The target was a DUF4279 domain-containing protein from Paenibacillus.

Target sequence: MSIRGNCALCFTDSQLNHSEISRILKLTPSTVIERGQVISEALKKKSDTSKWIYKEPILQGEEVSQTLTRLLERLDHEVINNVIRKSNNSCIAIYINSEMAQIGFELSNKAINLLSKFDLRLDIHILSFGLAED

Starting nanobody, numbered sequentially rather than by an antibody scheme: QVQLVESGGGLVQAGGSLRLSCAASGSIDEILMMGWYRQAPGKQREVVATSTDVGTIRYADSVKGRFTISRDNDKNTVDLQMNNLKPEDTADYYCRAIVQGIDNKYKDYWGQGTQVTVSS

Here is the predicted structure of the unmutated complex.
């Protein structure tokens, strides 16, 4: 059973608008959520935050460290600092899920060293749908 | 954010059938799991049946062979066909969905429930 999910770069409540972030980083975001954007018409709910999210999907058969490395290699650590300083929250997020009861993945030395060049928090979110005896 | 709406509950004679339906709506990137849980008076909520987005289906032992879960990923719905109902199936039935929101976060939602009463 393989792990599914993504590694993502996320900026929350940036002083920069989403077009500026995209231009500075030379990345097309996977999702942009604007402050005040309607997120539920039925509940009359609007977003309290702005978000710029670039997702690198974990490809079938790929290890999480390969995905993380591919994401980080798209980034210029000097350029991204401008966006980091102007954002209320900045992170690399790993979101993984699996049918297995026990989920493990490795962070390679290459991925760790590359991540260390960035002033970004690493957030890890793991979801298992398995039973203990599976 | 996400809303789950259940339908199909009611009163039925033992040996009868009911079909429950649940629809998910809102700011959803992907629904990773949908399922049915139930809670009888004075008891803890228990799993009845679940279906993941990759097609893994699980049933509680007490309903195997009698209940069938089906999922429509295009409509974001999950149904529970309940056959050969027994008085012990009497409970509030709750839809649950675990989703990945458009903000990438994993989120867990429950419906308001629908009552199933099986008379002897």
């Amino acid at each position: 059973m393989s792990i599914r999910g993504n590694c993502a770069l996320c900026f929350t409540d940036s002083q920069l608008n989403h077009s500026e972030i995209s231009r500075i980083l030379k990345l097309t975001p996977s999702t942009v959520i604007e402050r005040g954007q309607v997120i539920s018409e039925a509940l009359k709910k609007k977003s309290d935050t702005s978000k710029w999210i670039y997702k690198e999907p974990i490809l079938q058969g790929e290890e999480v460290s390969q995905t993380l490395t591919r994401l980080l290699e798209r980034l210029d650590h000097e350029v991204i600092n401008n966006v980091i300083r102007k954002s209320n929250n900045s992170c690399i997020a790993i979101y993984i899920n699996s049918e297995m009861a026990q989920i493990g993945f490795e962070l390679s030395n290459k991925a760790i060293n590359l991540l260390s060049k960035f002033d970004l928090r690493l957030d890890i979110h793991i979801l298992s749908f398995g039973l203990a005896e599976d | 954010q996400v809303q789950l709406v259940e339908s199909g509950g009611g009163l039925v004679q033992a040996g009868g059938s009911l079909r429950l339906s649940c629809a998910a709506s809102g700011s959803i990137d992907e629904i990773l799991m949908m399922g049915w849980y139930r809670q009888a008076p004075g008891k803890q909520r228990e799993v009845v049946a679940t279906s993941t987005d990759v097609g893994t289906i699980r049933y509680a032992d007490s309903v195997k062979g009698r209940f069938t879960i089906s999922r429509d990923n295009d409509k974001n719905t999950v149904d529970l066909q309940m056959n050969n109902l027994k008085p012990e199936d009497t409970a509030d039935y709750y839809c649950r969905a675990i989703v990945q929101g458009i903000d990438n976060k994993y989120k867990d939602y429950w419906g308001q429930g629908t009552q199933v009463t099986v008379s002897s």

Every structure and binding effect described here was predicted by computation, not measured.

The first candidate, containing Q100I and Y106G, was predicted to bind far more loosely than the starting template and could not be placed reliably. In the template's CDR3, Gln100 only grazed the target, whereas Tyr106 lay against target Tyr95, Ile96, His125 and Leu127 and hydrogen-bonded to Asn97 and the Ile96 backbone. Glycine has no side chain to fill that site, making it the likelier cause.

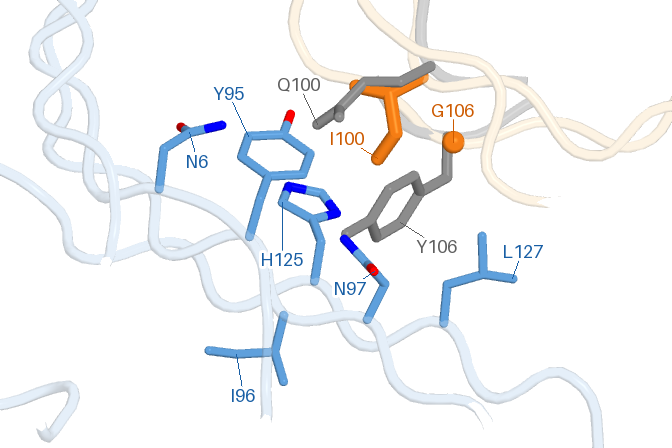
Y106G and Q100I near target Tyr95, Ile96 and Asn97, with old side chains gray, new ones orange and target residues blue. The close-ups each come from a single predicted structure, whose polar contacts are dashed; the text goes by what most predictions agree on, which may be fewer bonds.

M33I, R58K and D103V were examined next. Predicted binding was greatly diminished, and no dependable pose emerged. Binder Met33 had rested on target Phe129, and binder Asp103 on target Lys51. Arg58 in CDR2 had formed a salt bridge with target Glu99, hydrogen-bonded to the Phe129 backbone and touched Leu131. Lysine keeps the charge but lacks arginine's broad hydrogen-bonding group, although any of these swaps could have been responsible.

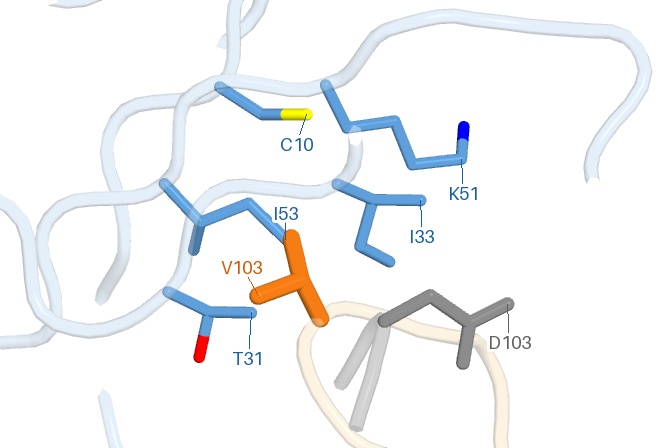
D103V laid onto the template's pose near target Ile33, Lys51 and Ile53.

Following T56K and Y106M, the binder was expected to hold the target less tightly. Lys56 in CDR2 turned a marginal contact with target Glu99 into a salt bridge, but binder Thr52 lost its hydrogen bond to that glutamate. Met106 covered the same target patch as the tyrosine without its hydrogen bonds, suggesting that greasy bulk alone was insufficient.

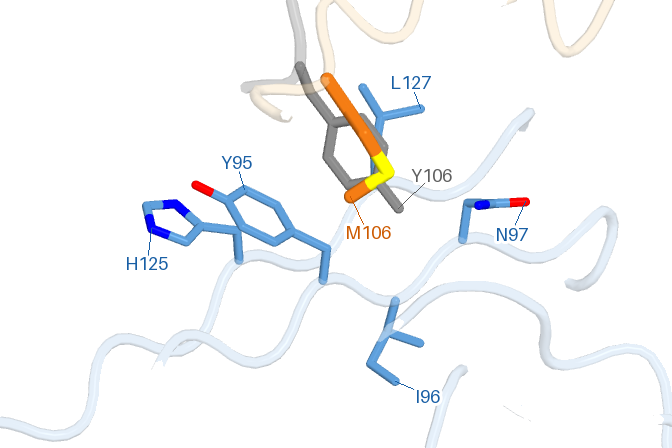
Y106M near target Tyr95, Ile96, Asn97, His125 and Leu127.

Against the target, the D29S, E30G, Y106F candidate performed worse than the template in the prediction. Phe106 preserved the ring packing, but the hydrogen bonds to target Ile96 and Asn97 disappeared with the hydroxyl. In CDR1, Ser29 gave up a salt bridge to target Lys55, and Gly30 a faint contact with target Arg4. The lost polar contacts of either loop may have mattered.

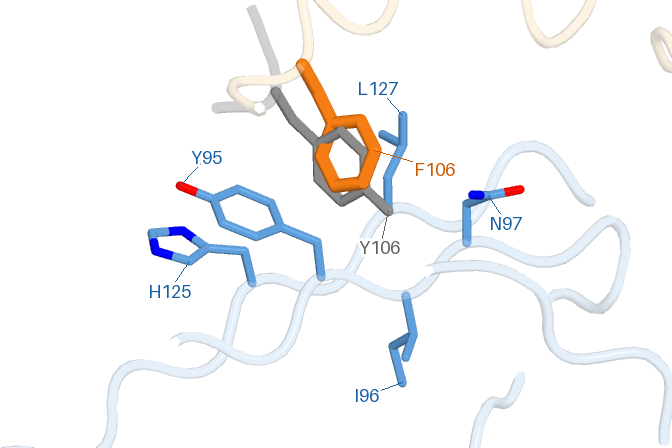
Y106F near target Tyr95, Ile96, Asn97, His125 and Leu127.

The V54E, Y106P candidate looked, computationally, like a much worse binder, with no trustworthy placement. Val54 in CDR2 had sat against target Arg4 and Glu99, so a glutamate there could meet either attraction or repulsion. Proline removed the ring and hydroxyl of binder Tyr106 and would also constrain the CDR3 backbone.

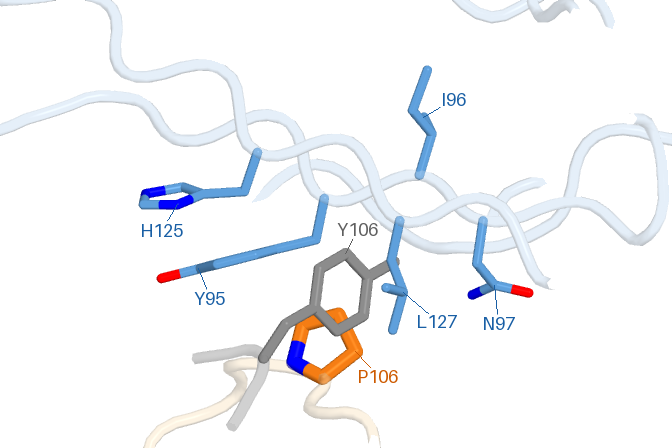
Y106P near target Tyr95, Ile96, Asn97, His125 and Leu127.

The sequence containing T52L, V54E and I98A was predicted to bind more tightly and became the template. Leu52 gave up the hydrogen bond to target Glu99 and packed against Arg4 and Phe129, while Glu54 formed a salt bridge with Arg4. In CDR3, the smaller Ala98 left target Leu127 but still touched Phe129. Binder Tyr37 and Arg96 gained hydrogen bonds to the target backbone at Phe129 and Ser128, respectively, while several CDR1 contacts lapsed. The trimmed side chain may have let the binder settle differently, though no swap was isolated. The tolerance of Glu54 here pointed to proline as the previous candidate's problem.

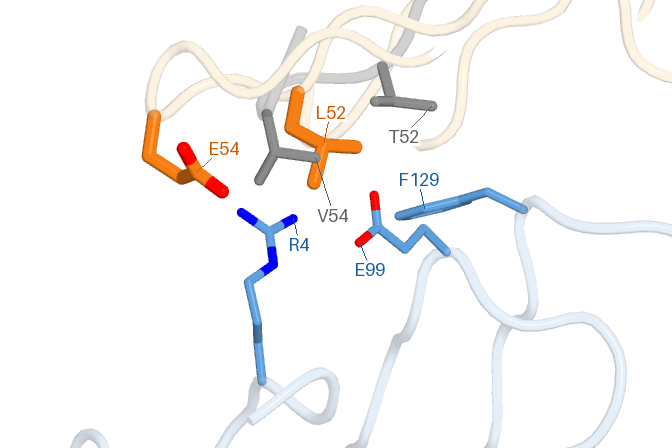
T52L and V54E near target Arg4, Glu99 and Phe129.

N104S and Y106H were then examined together in CDR3. Modelled binding was diminished. Ser104 still touched target Tyr95 but lacked the asparagine's hydrogen bond to Asn6. His106 lost the hydrogen bonds to target Ile96 and Asn97 and the packing on His125 and Leu127. Both side chains were plausibly too short to reach their former partners.

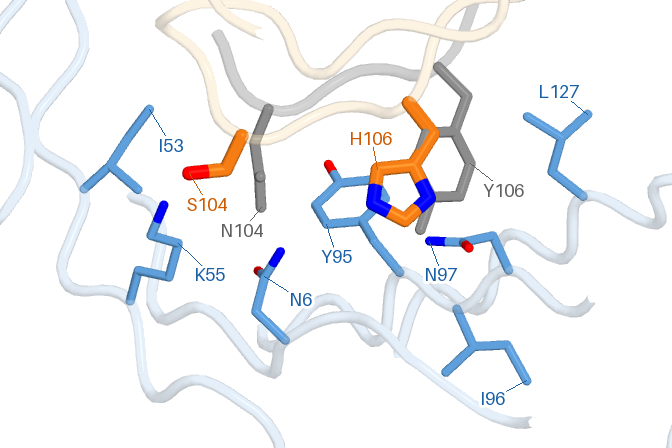
Y106H and N104S near target Asn6, Tyr95, Ile96 and Asn97.

After L32Y and T50P, the binder was expected to bind far less tightly. Tyr32 in CDR1 packed against target Asn97 and Phe129, which the leucine had only brushed, and Pro50 in CDR2 reached target Leu131. Binder Lys64 also gained a salt bridge to target Asp134. These added contacts did not explain the result; proline may have strained the strand leading into CDR2.

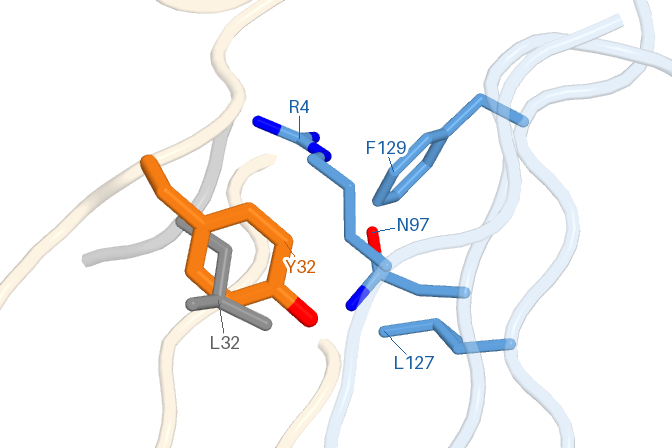
L32Y near target Arg4, Asn97, Leu127 and Phe129.

The D29P, K107Y candidate outperformed the template in the prediction and replaced it. Lys107 in CDR3 had had no stable partner, whereas Tyr107 lay against target Leu43 and Lys45. An aromatic ring suits the hydrocarbon parts of both, and the swap removed a positive charge near a lysine-rich target loop. Binder Val2 and Tyr109 also gained contacts on that loop. Pro29 made no lasting contact, so any contribution was probably indirect, perhaps through stiffening CDR1.

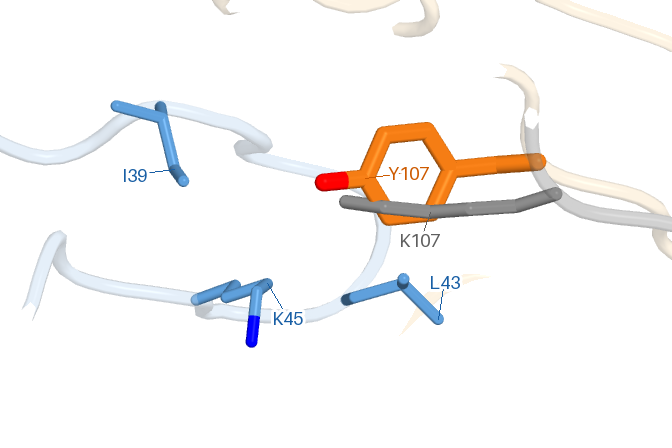
K107Y near target Ile39, Leu43 and Lys45.

The M33F, I102L candidate looked like a worse binder in the model. Phe33 touched target Phe129 as the methionine had, but binder Arg96 and Ala98 lost their packing on it, possibly crowded out by the rigid ring. Leu102 in CDR3 stayed on target Ile39 and gained a backbone hydrogen bond there, but left Ile33. Binder Tyr106 also lost its bond to the target's Ile96 backbone.

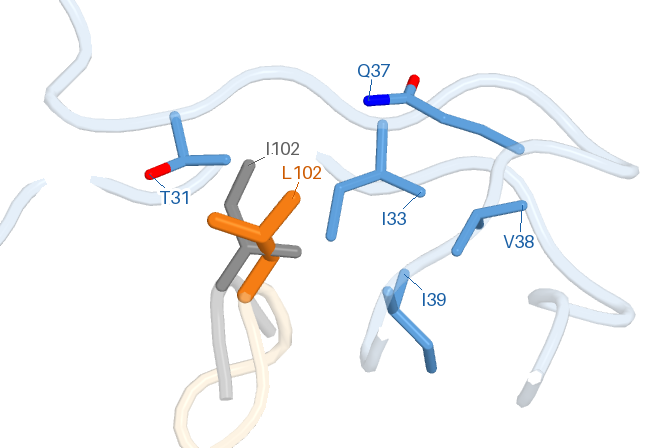
I102L near target Thr31, Ile33 and Ile39.

The sequence containing G101Y, N104V and K105W was predicted to bind much more loosely. Within CDR3, Tyr101 reached target Ser40 and Leu43, and Trp105 exchanged an unfavorable proximity to target Lys51 for packing on His125. However, Val104 could not hydrogen-bond to target Asn6, and binder Tyr107 and Val2 lost their hold on the target's Leu43 loop. The new rings may have displaced existing contacts.

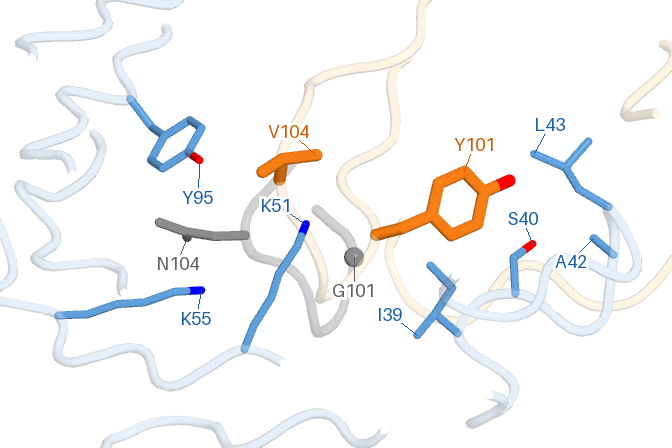
N104V and G101Y near target Ser40, Leu43 and Tyr95.

The next candidate combined L32I, I102R and Y106R. Computed binding was sharply diminished, leaving no credible pose. Binder Leu32 had made only glancing contacts, but Ile102 had rested on target Ile33 and Ile39, and Tyr106 among Tyr95, Ile96 and Leu127. Charged arginines were probably ill suited to these largely hydrophobic sites.

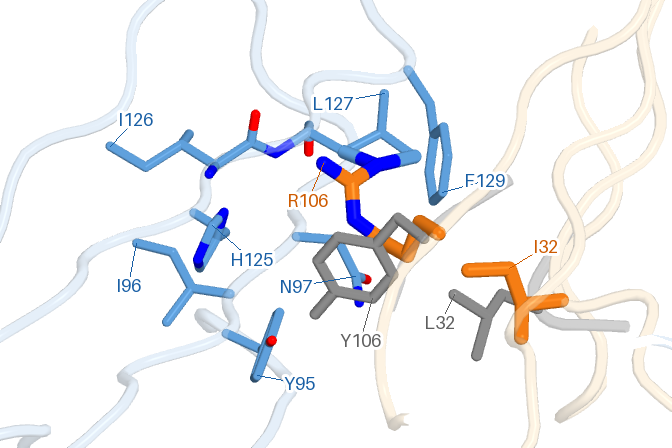
Y106R and L32I near target Tyr95, Ile96, Leu127 and Phe129.

Following G101L and I102F, the binder was expected to bind more tightly, and this candidate became the template. Leu101 packed against target Ile39 and Leu43, where glycine had offered almost nothing. Phe102 retained target Ile33 and Ile39, added packing on Thr31 and hydrogen-bonded to it through its own backbone. Binder Tyr107 lost Leu43, and binder Arg96 lost Phe129. Together the swaps apparently covered this hydrophobic surface more fully.

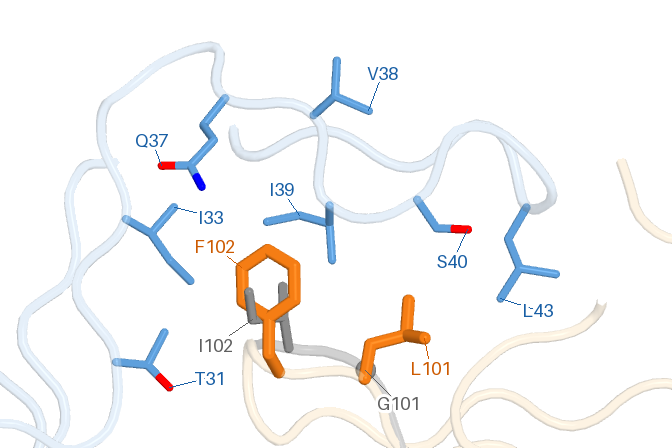
I102F and G101L near target Thr31, Ile33, Ile39 and Leu43.

Against the target, the M33Y, Q100N, N104W candidate was predicted to perform far worse, and its pose was unresolved. Binder Gln100 had been peripheral, but the other swaps put large rings where Met33 met target Phe129 and Asn104 bonded to target Asn6. Crowding or the loss of that bond were plausible causes.

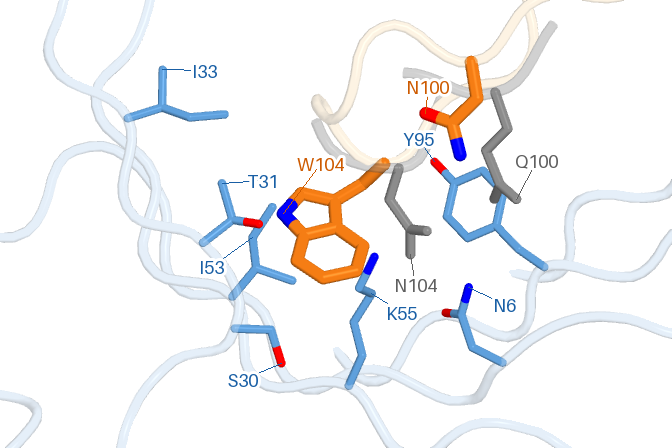
N104W and Q100N laid onto the template's pose near target Asn6, Lys55 and Tyr95.

The L52I, D108S candidate looked like a worse binder by computation. Ile52 kept target Phe129 and added Arg4 and Glu99, while Ser108 in CDR3 shed a faint contact with target Leu127. Elsewhere, binder Arg96 lost its bond to the target's Ser128 backbone, and binder Val2 and Leu101 left Leu43 as Tyr107 regained it. A small shift in seating may have outweighed the new packing.

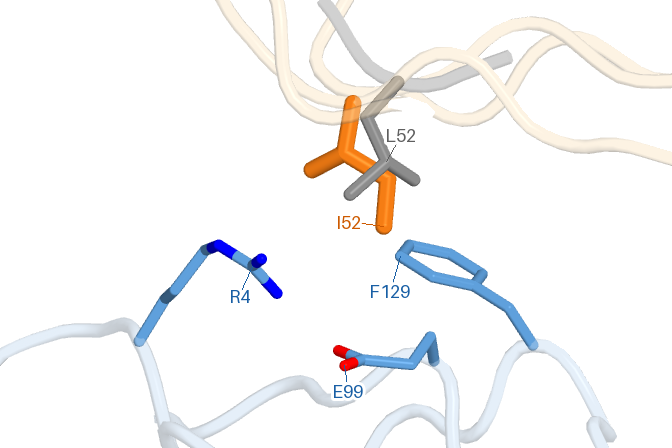
L52I near target Arg4, Glu99 and Phe129.

The best design therefore carried D29P, T52L, V54E, I98A, G101L, I102F and K107Y. It had a confidently modelled interface and was predicted to bind far better than the starting nanobody.

Final sequence: QVQLVESGGGLVQAGGSLRLSCAASGSIPEILMMGWYRQAPGKQREVVATSLDEGTIRYADSVKGRFTISRDNDKNTVDLQMNNLKPEDTADYYCRAAVQLFDNKYYDYWGQGTQVTVSS

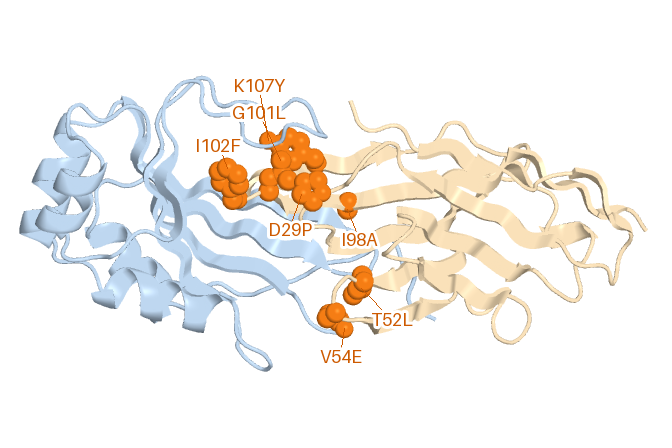
The final complex, with the target pale blue, the binder pale orange and side chains differing from the start as orange spheres.

Overall, the predictions favored a binder that surrounded target Phe129 with nonaromatic hydrophobic side chains (Leu32, Met33, Leu52 and Ala98), while binder Tyr37 and Arg96 hydrogen-bonded to the nearby target backbone. They favored complementary charges in CDR2, with Asp53 facing target Arg4, Glu54 tolerated alongside, and Arg58 facing target Glu99. In CDR3, they favored Leu101, Phe102 and Tyr107 across the target surface formed by Ile33, Ile39, Leu43 and Lys45, an asparagine at 104 bonding to target Asn6, and a tyrosine at 106, supplying both a ring and a hydroxyl beside target Tyr95, Ile96 and Asn97. They disfavored candidates that replaced binder Tyr106, Asn104 or Met33, or introduced Arg102 or Pro50, although each such swap was tested only in company with others.